# Side-chain requirements of a minibinder against an archaeal VapC ribonuclease

A helical asparagine marks the binding site on the target, an archaeal PIN domain ribonuclease of the VapC toxin family. It hydrogen bonds to the backbone of helix 2 in the starting design, a 66-residue minibinder, while binder helices 2, 3 and 4 meet a neighbouring, partly hydrophobic target helix and the loop beyond it. All structures and binding effects here are model predictions, and experiments might show otherwise.

Target sequence: MRFLDANIFIYAYYKPKRELTEEQKIMKERAKEIVRRINDGEEVITTVVHISEVCNILKRAMKLHDLQTFLIGLYSMDNVKIVDVSENLYFTAIGLMDEFKLDPNDCLAVLVMEKESINEIYTFDKGFDNVSWIKRLP

Starting design: NIEEALKGLTPRQLEILEAFGGLASKGQLESVLAIIAWLKGKMSTKETMEFLREAKERRRAERRAQ

Modelled complex:
Amino acid sequence: MRFLDANIFIYAYYKPKRELTEEQKIMKERAKEIVRRINDGEEVITTVVHISEVCNILKRAMKLHDLQTFLIGLYSMDNVKIVDVSENLYFTAIGLMDEFKLDPNDCLAVLVMEKESINEIYTFDKGFDNVSWIKRLP
Amino acid sequence: NIEEALKGLTPRQLEILEAFGGLASKGQLESVLAIIAWLKGKMSTKETMEFLREAKERRRAERRAQ
């Protein structure tokens, strides 16, 4: 099982108005490959906070009905575990920001990964290289 | 018949459903068909959400019993 970071969905589905650079096209294609693995049944875990992050960005480039379709589909998948986030868990994540040099949502991902004994994360954020036991994919 | 159900959807809807199309072969066909019916206006949002939640819980219960 791998942790799924929000930016995988953003890269896969966000459609900016301007033309993508060649690097951005490569990252989008890699994100789509990960989405295909999940669609084929690969088990992943994420949090409601990371889902909210996806929504806040995708709403800028997607009709609300299309966004609703995406979210309903994601929640219907048996292989996508979406965990709740308590006030205390998020407060703990805030407290780890200076140790990991990560934003609070990334620290939350680290906490959930540790709790679930998961050491691999799907993300484009190189900041996870700061955590020695985490393997970043791709 | 998922191919027949996909007729009439917009290219964007089809792109979004690409993330879920493999669920049909993974024993989740009923969920994919419900989402498609909802997109076509054949099911209300409330009916669709209830159906999807119940179907997922039924599949989860079946896996735990094995």

Each mutant is made from and compared with the current lead, initially the starting design.

## 1. Trp38 to Gln

Trp38, in binder helix 3, rests against target His65, Gln68, Thr69 and Ile72. In the Gln variant, the binder's predicted hold on the target is essentially unchanged, and Trp stays. Gln38 hydrogen bonds to Thr69 and, through its own backbone, to His65, which may offset the lost ring packing.

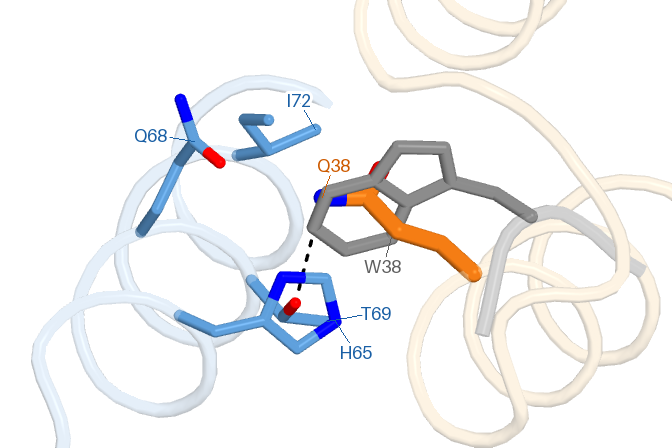
Trp38 to Gln, with the old side chain in gray, the new in orange, and target His65, Gln68, Thr69 and Ile72 in blue. Here and below, any dashes link polar atoms that lie close in one sampled model; the discussion ignores those that don't recur across predictions.

## 2. Met49 to Tyr

Met49, in binder helix 4, lies against target Ile72. Where Tyr replaces it, computed affinity slips, and the mutation is dropped. The mutant cannot be placed reliably on the target; possibly a rigid ring fits poorly where a flexible chain sat.

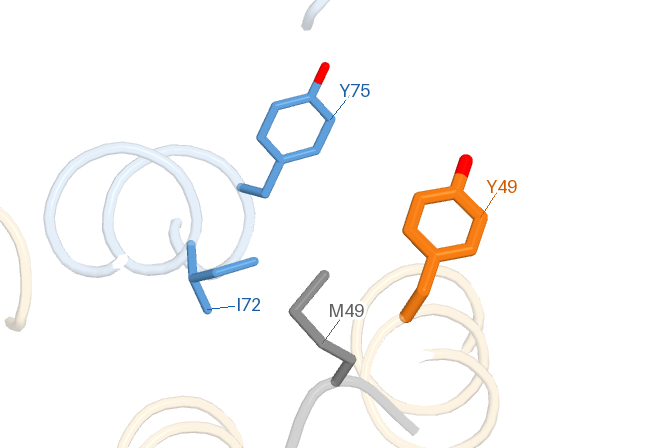
Met49 to Tyr beside target Ile72 and Tyr75.

## 3. Arg12 to Leu, Gln28 to Asn and Lys56 to His

The original residues all hydrogen bond to target backbone: Arg12 (helix 2) at Tyr13, Gln28 (helix 3) at Asp78, and Lys56 (helix 4) at Tyr75 and Met77. Together the mutations are predicted to render the binder far less potent at binding than the current lead, and none is kept. No dependable structure emerges. Shorter side chains may forfeit these bonds, but no single mutation can be blamed.

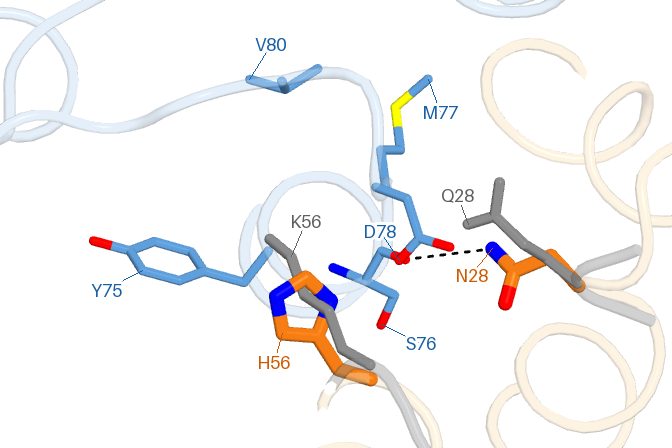
Lys56 to His and Gln28 to Asn near target Tyr75, Ser76, Met77 and Asp78.

## 4. Gly21 to Glu

Gly21, in binder helix 2, hydrogen bonds through its backbone to target Asn39. The mutation improves predicted binding, and this mutant becomes the current lead. Glu21 keeps that bond and adds no contact of its own. Binder Leu23 gains packing against Asn39, while binder Glu18 and Phe20 lose some contacts. These shifts do not explain the gain; replacing a flexible glycine may steady the helix.

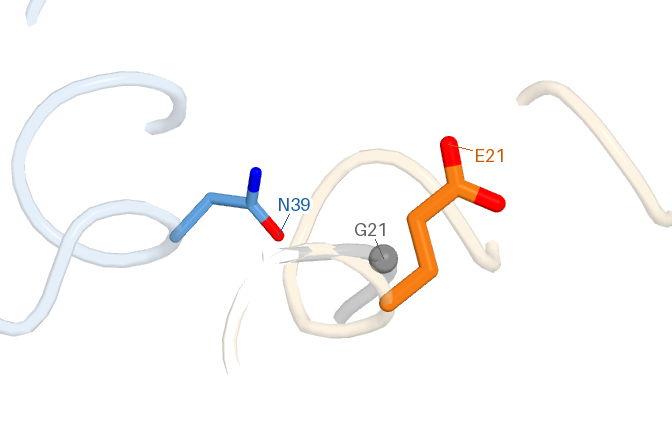
Gly21 to Glu beside target Asn39.

## 5. Glu21 to Asp

Binder Glu21 engages target Asn39 through its backbone alone. The computed outcome of shortening it to Asp is no real change in binding, so Glu stays. Asp21 makes the same bond, suggesting that the length of the acidic side chain matters little.

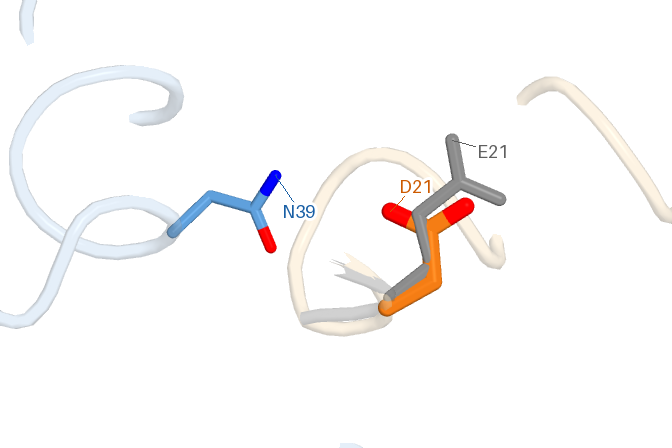
Glu21 to Asp beside target Asn39.

## 6. Gln13 to Met, Leu23 to Ile and Gln28 to Ser

In binder helix 2, Gln13 grazes target Asp66, and Leu23 lies against target Asn39, Met77 and Asn79; binder Gln28 bonds to the backbone of target Asp78. It would seem that the mutations leave predicted affinity far lower, and they are discarded. The mutant's placement is too uncertain to reveal a cause, although β-branched Ile generally suits a helix less well than Leu.

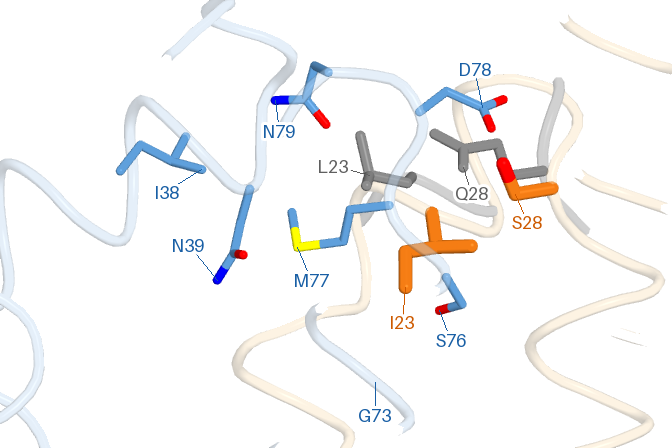
Leu23 to Ile and Gln28 to Ser near target Asn39, Met77, Asp78 and Asn79.

## 7. Leu39 to Ile

Leu39, in binder helix 3, touches target Thr69. In the Ile variant, the modelled hold on the target is about the same, and Leu is retained. Ile39 also meets Thr69, so either aliphatic shape appears to serve.

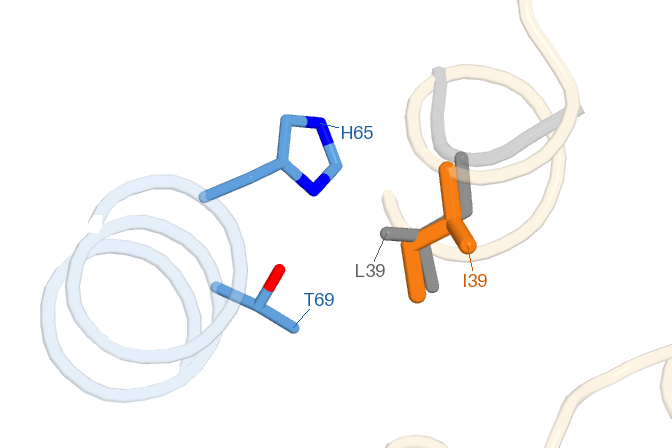
Leu39 to Ile beside target His65 and Thr69.

## 8. Leu23 to Met, Lys26 to Arg and Trp38 to His

In binder helix 2, Leu23 contacts target Asn39, Met77 and Asn79, and Lys26 contacts target Asp40; binder Trp38 covers target His65, Gln68, Thr69 and Ile72. Where all three mutations are made, predicted affinity climbs, and the mutant becomes the current lead.

His38 retains packing against His65, Gln68 and Thr69, and hydrogen bonds to Thr69 and, through its backbone, to His65. Arg26 bonds to the backbone of Asn39, whereas Met23 only brushes the target. A compact ring that both packs and hydrogen bonds plausibly suits this polar patch, but the three contributions cannot be separated here.

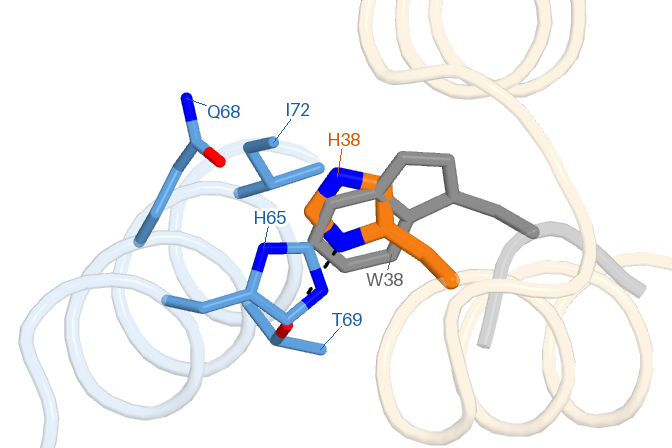
Trp38 to His among target His65, Gln68, Thr69 and Ile72.

## 9. Arg12 to Glu

Binder Arg12 bonds to the backbone of target Tyr13 and Ala61 and lies against the similarly charged target Lys15. The charge reversal is predicted to leave the binder about as potent at binding as the current lead, and is not adopted. Glu12 makes no persistent contact, so relief of repulsion may balance the lost bonds.

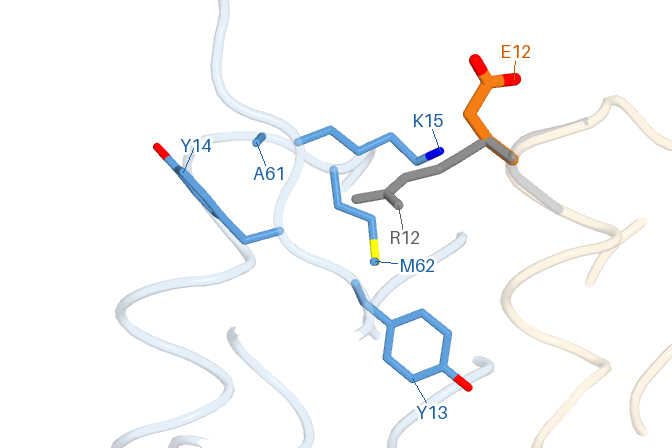
Arg12 to Glu near target Tyr13, Lys15 and Ala61.

## 10. Leu39 to Lys

Binder Leu39 now sits against target Asp66 and Thr69. The mutation greatly weakens predicted binding and is rejected. Lys39 forms a salt bridge with Asp66 and a hydrogen bond to target His65, but binder Gln13 loses its bond to Asp66, and binder Glu15 its links to target Tyr13 and Lys32. The new pairing probably fails to repay these losses and the cost of partly burying a charge.

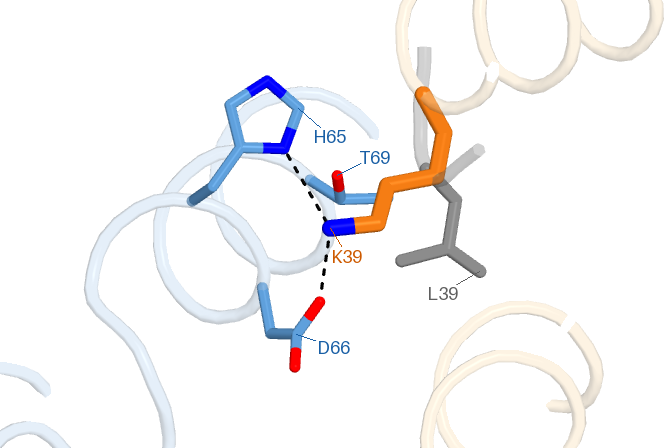
Leu39 to Lys beside target His65, Asp66 and Thr69.

## 11. Ala19 to Leu

Ala19, in binder helix 2, only just reaches target Tyr13, Val35, Asn39, Phe70 and Met77. The predicted outcome of the mutation is a gain in binding, and Leu19 joins the current lead. It nestles against target Phe9, Val35, Ile38, Phe70 and Met77, apparently filling a hydrophobic pocket that a methyl group left largely empty. The gain comes despite binder Phe20 losing its backbone bond to Asn39.

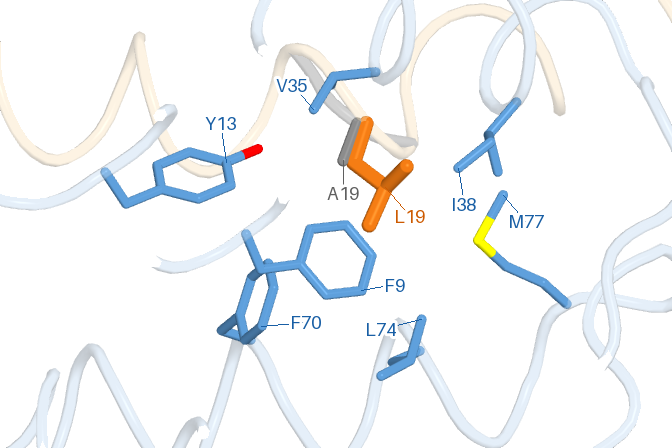
Ala19 to Leu among target Phe9, Val35, Ile38, Phe70 and Met77.

## 12. Arg12 to Val, Ile16 to Met and Gly22 to Asn

Along binder helix 2, Arg12 bonds to target Tyr13 and Ala61, Ile16 contacts target Met62, Asp66 and Phe70, and the Gly22 backbone bonds to target Asn39. These mutations appear to leave computed affinity much lower, and none is carried forward.

Val12 merely touches target Lys15, and Met16 exchanges Met62 and Asp66 for target Thr69. Asn22 keeps the backbone bond and adds a hydrogen bond to target Asp40. Altered packing at position 16 or crowding at position 22 could be responsible, but neither is tested alone.

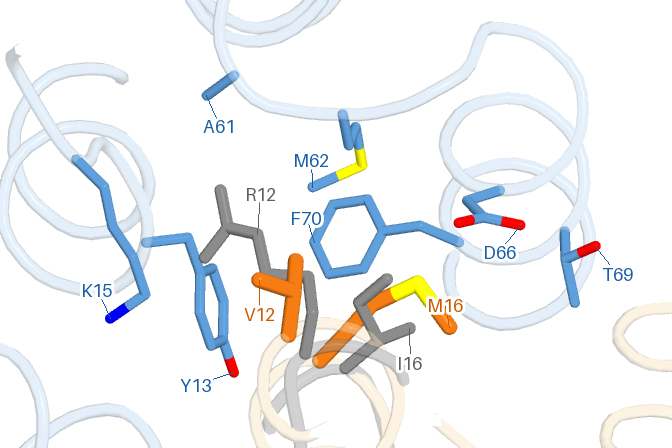
Ile16 to Met and Arg12 to Val near target Tyr13, Lys15, Met62, Asp66, Thr69 and Phe70.

## 13. His38 to Gln

Binder His38 lies against target His65, Gln68 and Thr69, and hydrogen bonds to Thr69. In the Gln variant, the predicted hold on the target is weaker, so His stays. Gln38 keeps its backbone bond to His65 and touches Thr69, but loses the Thr69 hydrogen bond and the other packing. Since Gln matched Trp in an earlier background, His may suit this patch better than either.

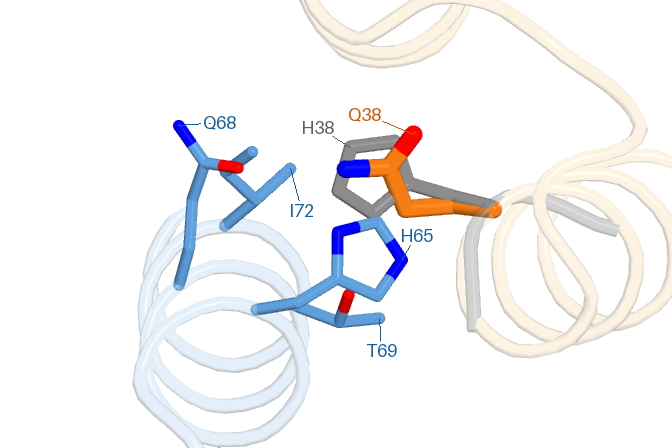
His38 to Gln among target His65, Gln68, Thr69 and Ile72.

## 14. His38 to Leu

Binder His38 presents a polar ring to target His65, Gln68 and Thr69. Where Leu takes its place, modelled affinity slips, and His is again retained. Leu38 touches His65 and Thr69 and reaches target Ile72, but gives up Gln68 and cannot hydrogen bond through its side chain. Extra hydrophobic contact seems an inadequate substitute.

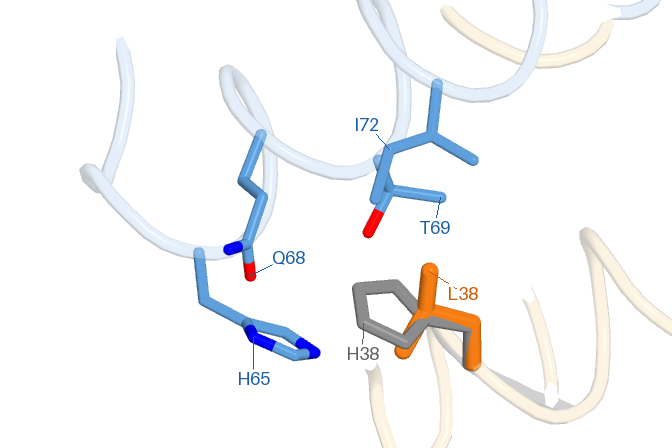
His38 to Leu among target His65, Gln68, Thr69 and Ile72.

## 15. Arg63 to Met

Arg63, in binder helix 4, forms a salt bridge with target Asp78. The mutation is expected to leave binding about as potent as in the current lead, and is not adopted. Met63 has no lasting contact with the target. The bridge may be dispensable because binder Arg59 also pairs with Asp78.

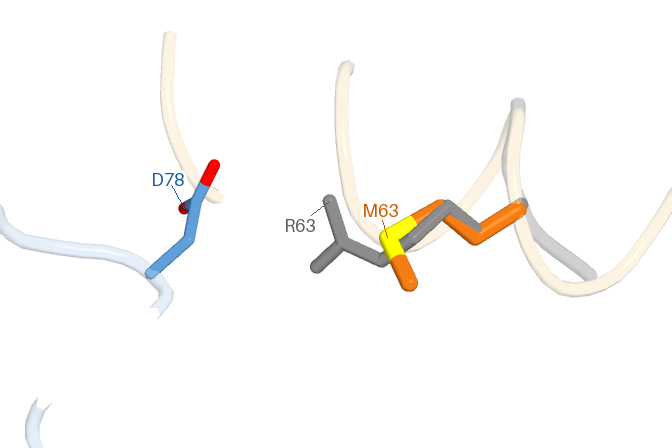
Arg63 to Met beside target Asp78.

## 16. Arg12 to Glu alongside Leu19

In the current lead, binder Arg12 still bonds to the backbone of target Tyr13 and Ala61, close to target Lys15. The mutation has no appreciable effect on predicted binding, and Arg stays. Glu12 touches Lys15 without making those bonds, while binder Glu15 gains a salt bridge to target Lys28. As in mutant 9, better charge matching may offset the lost bonds.

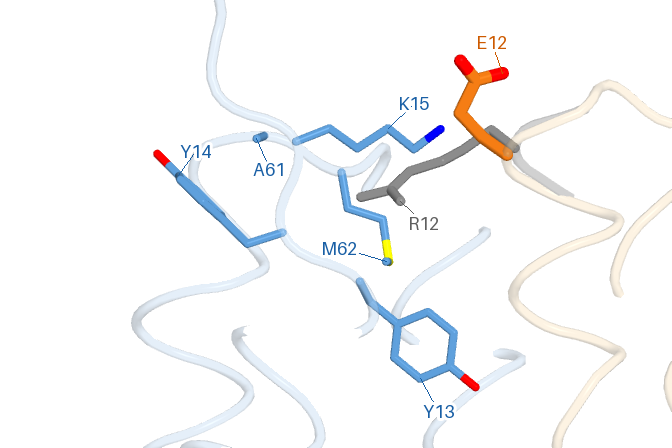
Arg12 to Glu near target Tyr13, Lys15 and Ala61.

## 17. Phe20 to Ala

Phe20, in binder helix 2, lies across target Phe70, Gly73, Leu74 and Met77. The computed outcome of trimming it to Ala is a large loss of binding, and Phe is kept. Ala20 reaches only Met77, and a new contact between binder Leu19 and Leu74 does not compensate. Having no side chain, Gly73 probably leaves a hollow in the target helix that the ring fills.

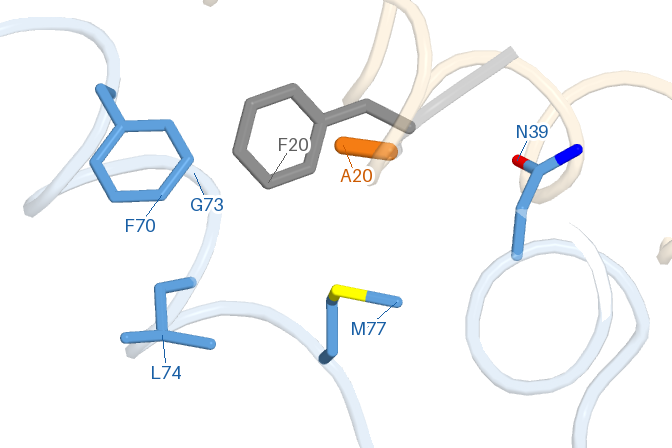
Phe20 to Ala beside target Phe70, Gly73, Leu74 and Met77.

## 18. Phe20 to Ile

Here a branched aliphatic chain replaces the binder ring that covers target Phe70, Gly73, Leu74 and Met77. It would seem that this leaves predicted affinity far lower, and Phe again stays. Ile20 touches Gly73 and Met77 but misses Phe70 and Leu74. Hydrophobicity alone appears insufficient without the ring's reach and flat shape.

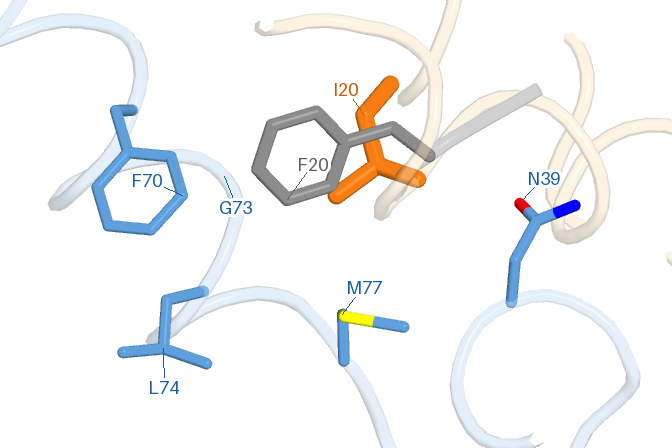
Phe20 to Ile beside target Phe70, Gly73, Leu74 and Met77.

## The final design and what the target favors

The best design is mutant 11, which carries Ala19 to Leu, Gly21 to Glu, Leu23 to Met, Lys26 to Arg and Trp38 to His. Its interface is modelled with confidence, and it is predicted to bind far better than the starting design.

Final design: NIEEALKGLTPRQLEILELFEGMASRGQLESVLAIIAHLKGKMSTKETMEFLREAKERRRAERRAQ

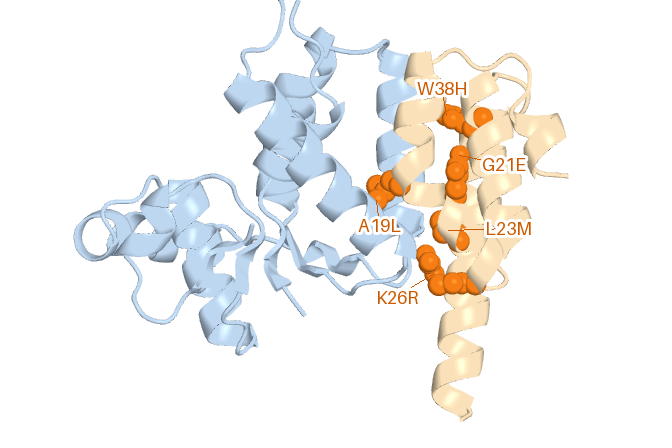
The final complex, with the target in pale blue, the binder in pale orange, and side chains that differ from the start as orange spheres.

The predictions favor a hydrophobic centre on binder helix 2, with Leu19 in the pocket lined by target Phe9, Val35 and Ile38, and Phe20 spanning target Phe70, Gly73, Leu74 and Met77. Beside it, binder positions 21 and 22 offer their backbone to target Asn39, with Glu or Asp preferred over Gly at 21. On binder helix 3, they favor His at 38, which both packs and hydrogen bonds around target Thr69, and an aliphatic Leu or Ile at 39.

The predictions argue against smaller, nonaromatic side chains at binder position 20, Lys at 39 and Tyr in place of Met49. Binder Ile16, Gly22, Gln28 and Lys56 are prudently retained, although they change only within unfavorable combinations. Binder Arg12 and Arg63 each tolerate a replacement that removes their polar contacts, suggesting that predicted affinity depends more on a close fit at the centre than on charged side chains at the rim.